Editing a minibinder against a Bdellovibrio nucleoside phosphorylase domain

The target was a nucleoside phosphorylase domain-containing protein from Bdellovibrio sp., and the binder was a helical protein of 63 residues. Nothing described here was made or assayed; all structures and binding effects are predictions.

Target sequence: MASLDVLLVMALKEESQGQFEAAGLNPFYCGMGAAQAAHYLTRWIFEHQPKQIINLGTAGSRLISTGSLVECTSFIQRVPHSFLPLPSTAIEVKPMTKLKAVRCGSADFVEPDVPITKCEIFDMESYAMAFVCQRMNVKFNAVKYISDQSNKNTMQDWKKNLKLSAAELLSCYREII

Starting binder: MPRELTEEDRAILQGYYDYFREYYRKNGGSDEDASAALLYKALEIYDNPRDAYDLYRQFMASQ

Computed backbone of the complex, before any changes:
């Protein structure tokens, strides 16, 4: 069995739209939210001992246009209803692409009142992934397709943009590897 | 060498686990969600990630 130097991780199967599998790739799907992401990444890192984890997925933004592809280089945990304390220090990583570098804020359930000056994009899992990788000394990188504007239309826009998102993420991943 | 679950470790992990079970019960989650949250918390509170994982597994096996 071939060594897994790079573990490709996505939150939901919907984010790949079957396109990664059609290209012969097998993303690991961890589910939504911090707890599930941390749990599965911890298990997979012990099981596969990867050199790097690459997270691909969708994110919302009030500052960056829907359809943009960006790389997260700073990760914070946002908190309005999280039972986990908000860390005071962002997790920083070196970029692996030439894409626009952004700060990502993660939260599980509700939009917190976090000043926009701390992050440009929002998701539910990247901080937890970055945290586990930092704790376990694994290189972590994340690329996000901006699928929505973090407003009342978020779910509608997310669903509408899934096929294009998967295509853009797959194209990006092929350039990386 | 797996770190063994002491009475002190058990008390700490039980406190968080009971809290997470109540949290997810009230918010439409499951005991599986609570178990996942417990591992995430263990990685935060224990300095060594192997210890955190080993203690988590021993604790959950006793539930």
């Amino acid at each position: 069995m071939a060594s897994l130097d790079v573990l490709l991780v996505m939150a939901l199967k919907e984010e790949s739209q079957g396109q990664f599998e059609a290209a012969g790739l097998n993303p690991f799907y961890c589910g939504m939210g911090a707890a599930q992401a941390a749990h599965y990444l911890t298990r997979w890192i012990f099981e596969h001992q990867p050199k790097q984890i690459i997270n691909l997925g969708t994110a919302g933004s009030r500052l960056i246009s829907t359809g943009s592809l960006v790389e997260c280089t700073s990760f914070i945990q946002r908190v309005p209803h999280s039972f986990l304390p908000l860390p005071s220090t962002a997790i920083e990583v070196k970029p692996m692409t030439k894409l626009k570098a952004v700060r990502c804020g993660s939260a599980d359930f509700v939009e917190p009142d976090v000043p926009i000056t701390k992050c440009e994009i929002f998701d539910m899992e990247s901080y937890a992934m970055a945290f586990v990788c930092q704790r376990m000394n694994v290189k972590f990188n994340a690329v996000k397709y901006i699928s929505d504007q973090s407003n009342k239309n978020t779910m509608q826009d997310w669903k509408k943009n899934l096929k294009l998102s998967a295509a853009e993420l797959l194209s990006c991943y092929r350039e990386i590897i | 060498m797996p770190r063994e679950l002491t009475e002190e470790d058990r008390a700490i992990l039980q406190g968080y686990y009971d809290y997470f079970r109540e949290y997810y019960r009230k918010n439409g989650g499951s005991d599986e969600d609570a178990s996942a949250a417990l591992l995430y918390k263990a990685l935060e509170i224990y300095d060594n990630p192997r210890d955190a994982y080993d203690l988590y597994r021993q604790f959950m096996a006793s539930q």

The site on the target included a helical stretch from Ala34 to Phe46, another from Tyr127 to Met136, and a loop from His81 to Pro85. Each round edited the working design, meaning the best binder so far, and was compared with it.

Round 1 tried Y56H in the binder's third helix, where Tyr56 rested against the target's His39. Of the two, the working design and the variant, neither was predicted to be the better binder. Histidine only grazed His39, which suggested that close packing here added little. Tyr56 stayed.

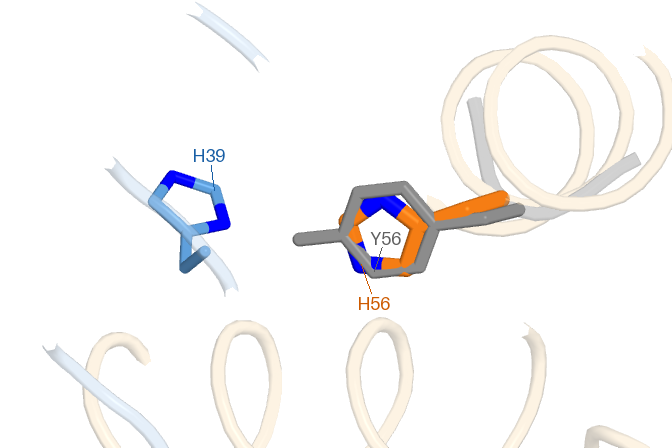
Y56H beside the target's His39, with the old side chain gray, the new one orange and target residues blue. Throughout, dashed lines are the polar contacts of just the one model drawn; only those that persist from model to model count as bonds in the text.

Round 2 tried A37F+Y40S in the second helix. Ala37 touched the target's Phe83, while Tyr40 lay among the target's Ala34, Ala38, Leu84, Ala128 and Phe131. With these edits, binding was expected to decrease sharply, and they were dropped. No reliable complex emerged. Serine may have emptied a largely hydrophobic pocket, or phenylalanine may have crowded the loop.

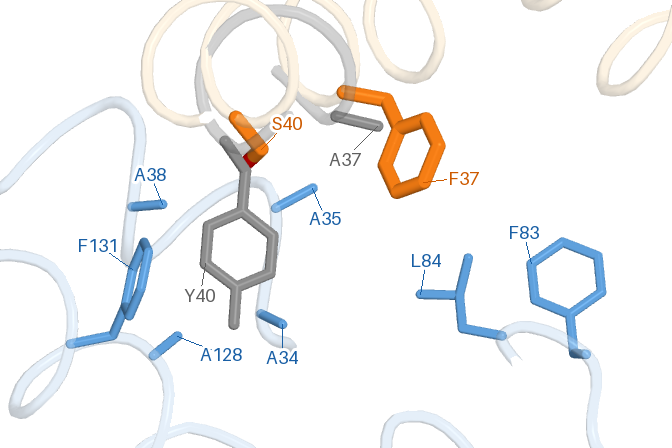
A37F+Y40S amid the target's Ala34, Ala38, Phe83, Leu84, Ala128 and Phe131.

Round 3 tried N48Q in the loop before the binder's third helix, where Asn48 just brushed the target's Arg135. For this variant, predicted affinity rose, and it became the working design. The longer glutamine made equally faint contact, although the binder's Phe20 now reached the target's Leu84. The local contacts did not explain the gain.

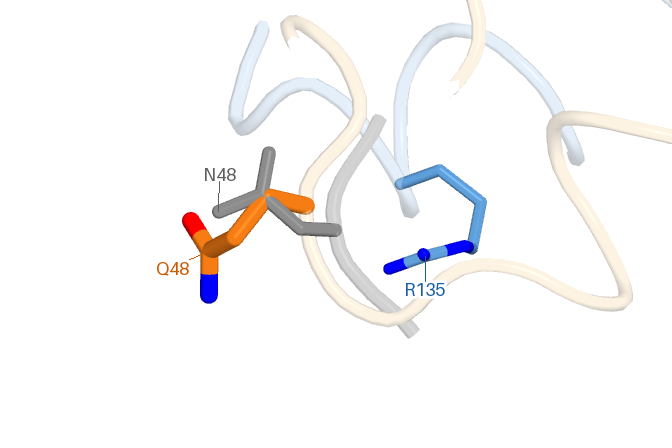
N48Q near the target's Arg135.

Round 4 tried A36Q+Y40L. The binder's Ala36 sat against the target's Ala35, Gln36 and His39, and Tyr40 occupied its pocket. Per the model, binding moved far downward, so neither edit was kept. Glutamine retained alanine's partners, but leucine traded the target's Ala128 for Leu86, and the binder's Asp33 lost its hydrogen bond to the target's Gln36. Leucine perhaps filled the pocket poorly, though either edit could have been responsible.

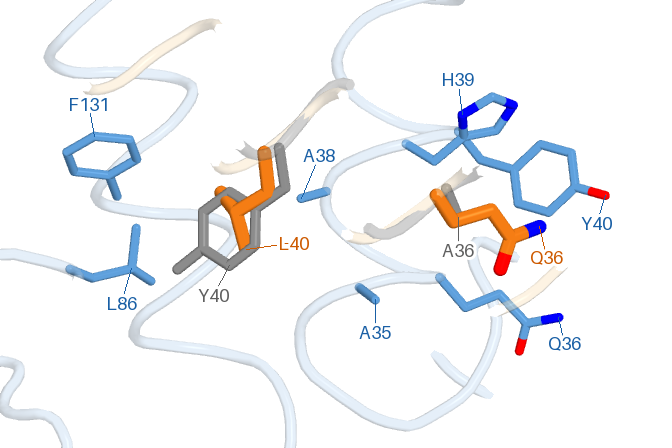
A36Q+Y40L with the target's Ala35, Gln36, Ala38, His39, Leu86 and Phe131.

Round 5 tried E44Y in the second helix, where Glu44 leaned on the target's Pro85. The predicted effect on binding was neutral, and the working design stood. Tyrosine kept Pro85 and added the target's Phe131, both natural partners for a ring. Elsewhere, the binder's Tyr19 gained a hydrogen bond to the target's Ser82 while Phe20 left the target's Leu84, so gains and losses may have cancelled.

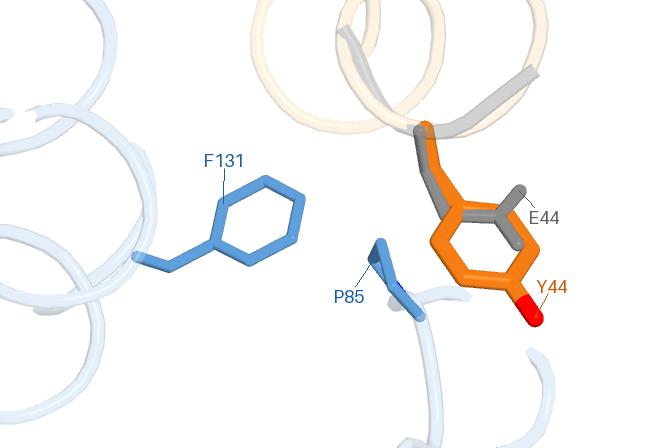
E44Y beside the target's Pro85 and Phe131.

Round 6 tried Y19Q+L43Y. Tyr19, in the first helix, touched the target's Phe83; Leu43, in the second, touched the target's Thr42 and hydrogen-bonded through its backbone to Arg135. The variant was predicted to be a far worse binder than the working design and was set aside. Its placement was too uncertain to read. Tyrosine may have been too bulky at 43, or the ring at 19 may have been missed.

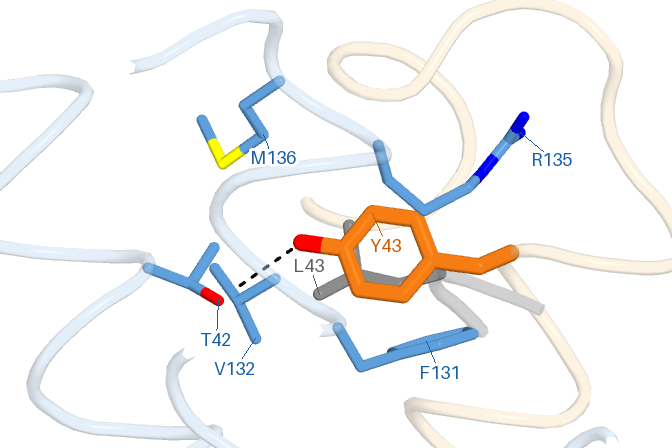
L43Y among the target's Thr42, Phe131, Val132, Arg135 and Met136.

Round 7 tried Y23I+L39T. Tyr23, in the first helix, met the target's Phe83, and Leu39, in the second, lay against the target's His39 and Thr42. Of the two designs, the better predicted binder was the working design, which was retained. Both new residues kept those partners, and threonine added a hydrogen bond to His39. The binder's Tyr40 and Leu43 gained packing too, but its Tyr19 and Phe20 both came off Phe83. That looser hold on the loop plausibly outweighed the gains.

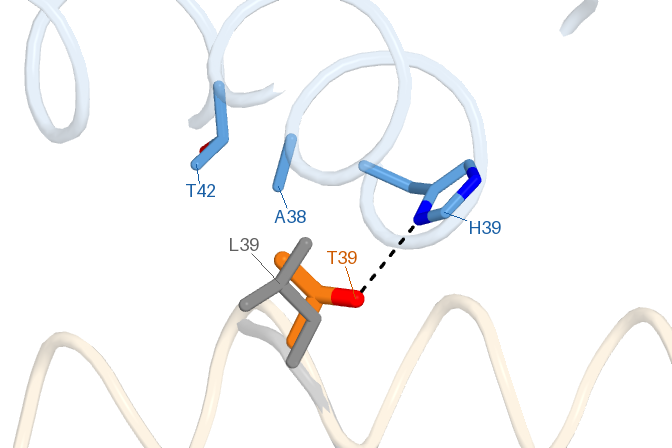
L39T facing the target's Ala38, His39 and Thr42.

Round 8 tried Y40N+P49A. Tyr40 sat in its pocket, and Pro49, in the third helix, touched the target's Arg135 and Met136. With this pair, binding was expected to decrease steeply, and it was discarded. The model found no convincing arrangement. A short, polar asparagine seemed ill suited to the pocket, though losing proline's rigidity could also have mattered.

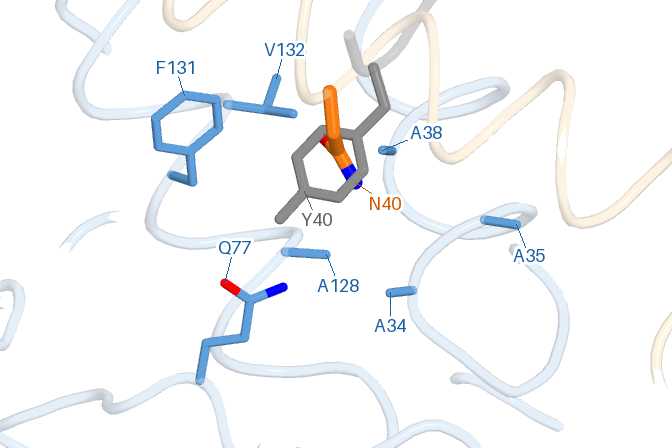
Y40N amid the target's Ala34, Ala38, Gln77, Ala128 and Phe131.

Round 9 tried L39F alone, replacing the leucine that contacted the target's His39 and Thr42. Predicted affinity fell a long way, and leucine stayed. This single edit left no trustworthy docking, probably because a broad, rigid ring could not fit against the target's helix.

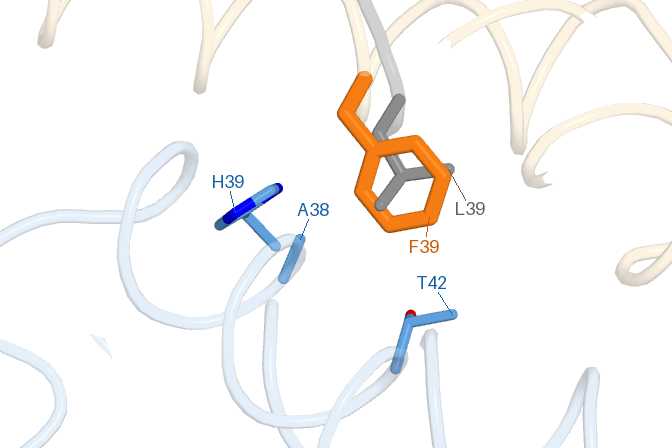
L39F against the target's Ala38, His39 and Thr42.

Round 10 tried F20L+E44Y. Phe20, in the first helix, touched the target's Phe83 and Leu84, and Glu44 touched its Pro85. Per the model, binding moved strongly upward, and both edits entered the working design. Leu20 kept only Phe83, while Tyr44 covered Leu84, Pro85 and Phe131. The binder's Tyr19 exchanged Phe83 for a hydrogen bond to the target's Ser82, Tyr23 settled on that serine, and Ala37 met Phe83, though Leu43 left the target's Thr42. Since E44Y alone had been neutral, F20L was needed for the gain, perhaps because a smaller side chain let the loop settle against Tyr44. F20L was never tried alone.

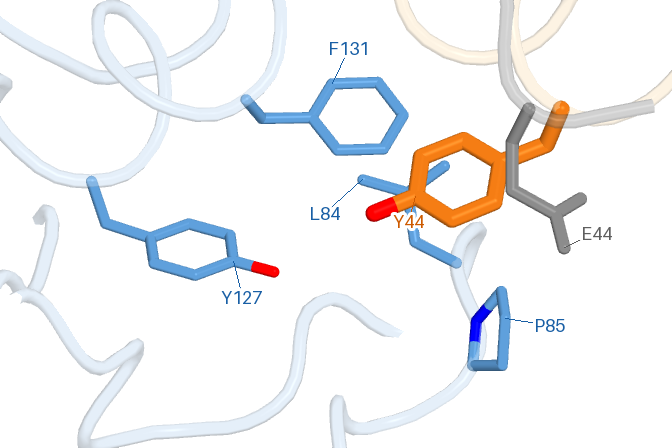
E44Y with the target's Leu84, Pro85, Tyr127 and Phe131.

Round 11 tried Y53L in the third helix, where Tyr53 spanned the target's Thr42, Arg43 and Phe46. The predicted effect was detrimental, so tyrosine remained. Leucine reached only Phe46, and the binder's Arg57 came close to the target's Arg43. Lost coverage and repulsion between positive charges probably outweighed the new packing by the binder's Tyr19 and Pro49.

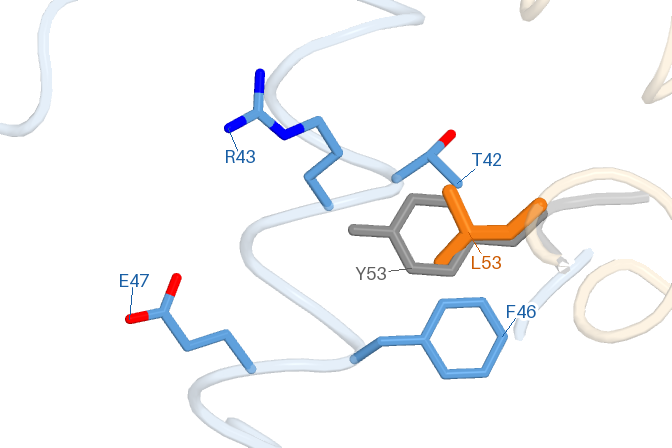
Y53L near the target's Thr42, Arg43, Phe46 and Glu47.

Round 12 tried L39I+Y40D, changing the leucine on the target's His39 and Thr42 and the neighboring pocket tyrosine. The variant was a much worse predicted binder and was not kept. No dependable binding mode appeared. Burying aspartate's charge among hydrophobic side chains would be costly, although isoleucine's branching near the backbone may have contributed.

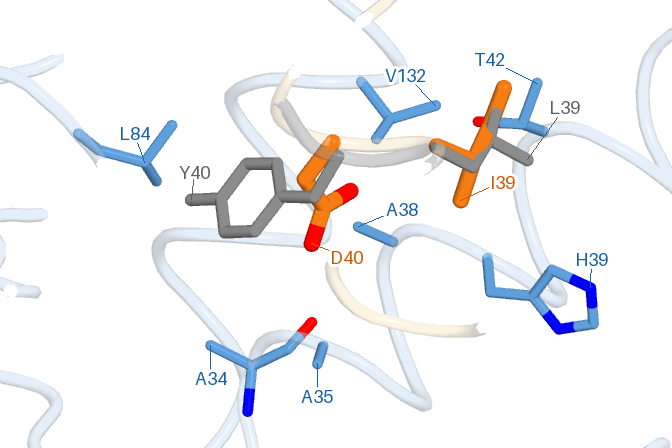
L39I+Y40D laid onto the earlier design's pose, with the target's Ala34, Ala38, His39, Thr42 and Leu84.

Round 13 tried D33I+L39M in the second helix. Asp33 hydrogen-bonded to the target's Gln36, and Leu39 still touched the target's His39 and Thr42. Of the two designs, the variant was the better predicted binder, and it became the working design. Ile33 gave up the hydrogen bond and merely skimmed the target's Ala35, while Met39 kept leucine's partners. Flexible methionine may have fitted where phenylalanine could not, or shedding a charge may have helped; neither edit was isolated.

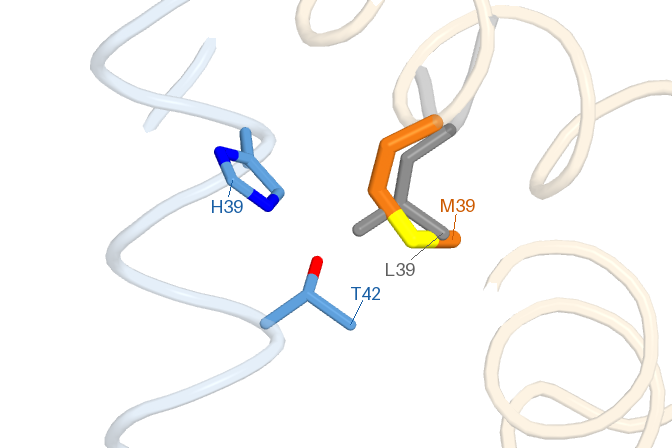
L39M beside the target's His39 and Thr42.

Round 14 tried Y23L, where Tyr23 now rested on the target's Ser82. With this edit, binding was expected to stay about level, and tyrosine was retained. Leucine made only glancing contact with the target's Ser82 and Phe83, suggesting that this design depended little on a ring there.

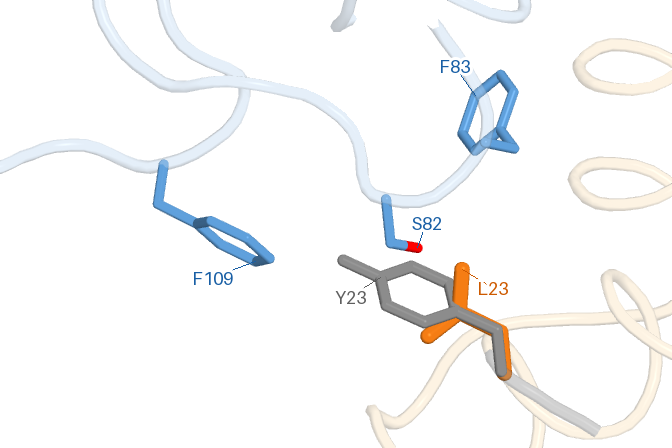
Y23L near the target's Ser82, Phe83 and Phe109.

Round 15 tried Y40Q+L43V. Tyr40 filled its pocket, while Leu43 touched the target's Phe131 and kept its backbone bond to Arg135. Predicted affinity fell heavily, and the pair was dropped. The binder could not be placed with confidence. Both replacements were smaller, so together they may have left too little hydrophobic surface around Phe131.

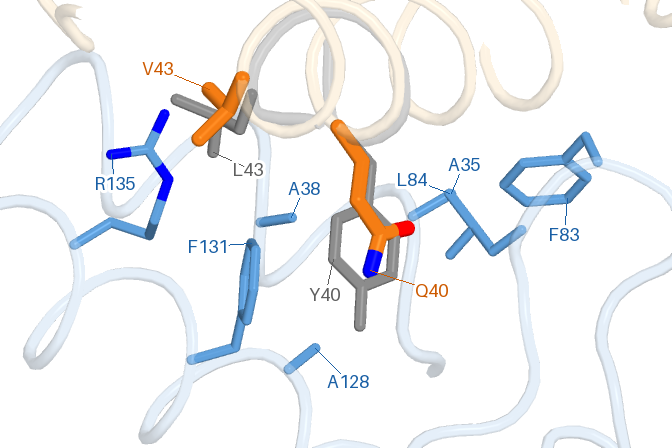
Y40Q+L43V laid onto the earlier design's pose, with the target's Ala38, Leu84, Ala128, Phe131 and Arg135.

Round 16 tried Y40F, removing only the hydroxyl from the ring among the target's Ala34, Ala38, Leu84, Ala128 and Phe131. Per the model, binding moved far downward, and tyrosine stayed. Phenylalanine kept all those partners and added the target's Phe83, while the binder's Tyr44 lost the target's Pro85. The contacts hardly explained so large a drop. The hydroxyl may have helped fill the pocket or position the ring, but no hydrogen bond was identified for it.

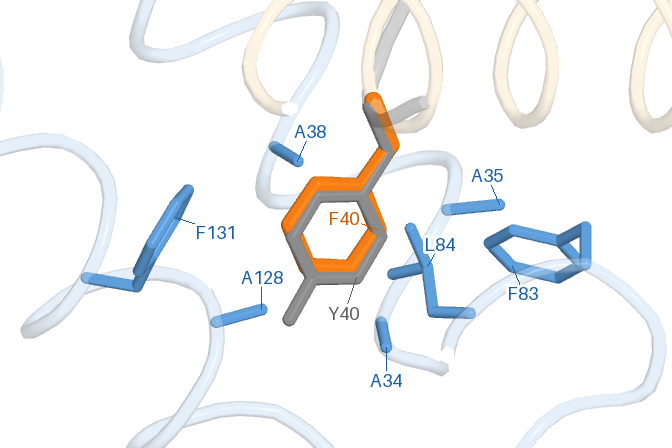
Y40F amid the target's Ala34, Ala38, Phe83, Leu84, Ala128 and Phe131.

The best design overall came from round 13 and carried F20L+D33I+L39M+E44Y+N48Q. It was predicted to bind far better than the starting binder, with a confidently modelled interface.

Final binder: MPRELTEEDRAILQGYYDYLREYYRKNGGSDEIASAALMYKALYIYDQPRDAYDLYRQFMASQ

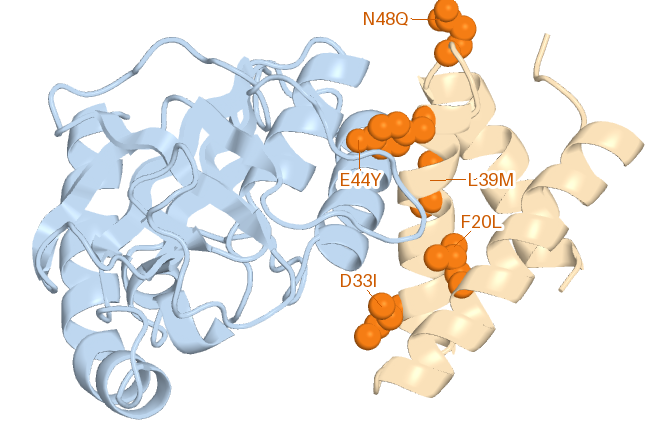
The final complex, with the target pale blue, the binder pale orange and side chains that differ from the start as orange spheres.

Above all, the predictions favored tyrosine at binder position 40, in the pocket between the target's helices and loop. Every variant replacing it fared far worse, though only phenylalanine was tried alone. They also favored leucine at 20 together with tyrosine at 44, covering the target's Phe83 to Pro85 and Phe131, and tyrosine at 53 across the target's Thr42, Arg43 and Phe46. Binder position 39 suited a flexible aliphatic side chain, leucine or methionine, the latter tried only alongside Ile33. Glutamine was preferred to asparagine at 48, for unclear reasons.

The best model also kept backbone hydrogen bonds from binder residues 43, 46 and 47 to the target's Arg135, while the binder's Tyr19 and Lys41 hydrogen-bonded to the target's loop. Binder positions 23 and 56 tolerated leucine and histidine, respectively. The predictions argued against replacing Tyr40, putting a bulky ring at 39 or shortening 53, and against assuming that an extra contact meant tighter binding.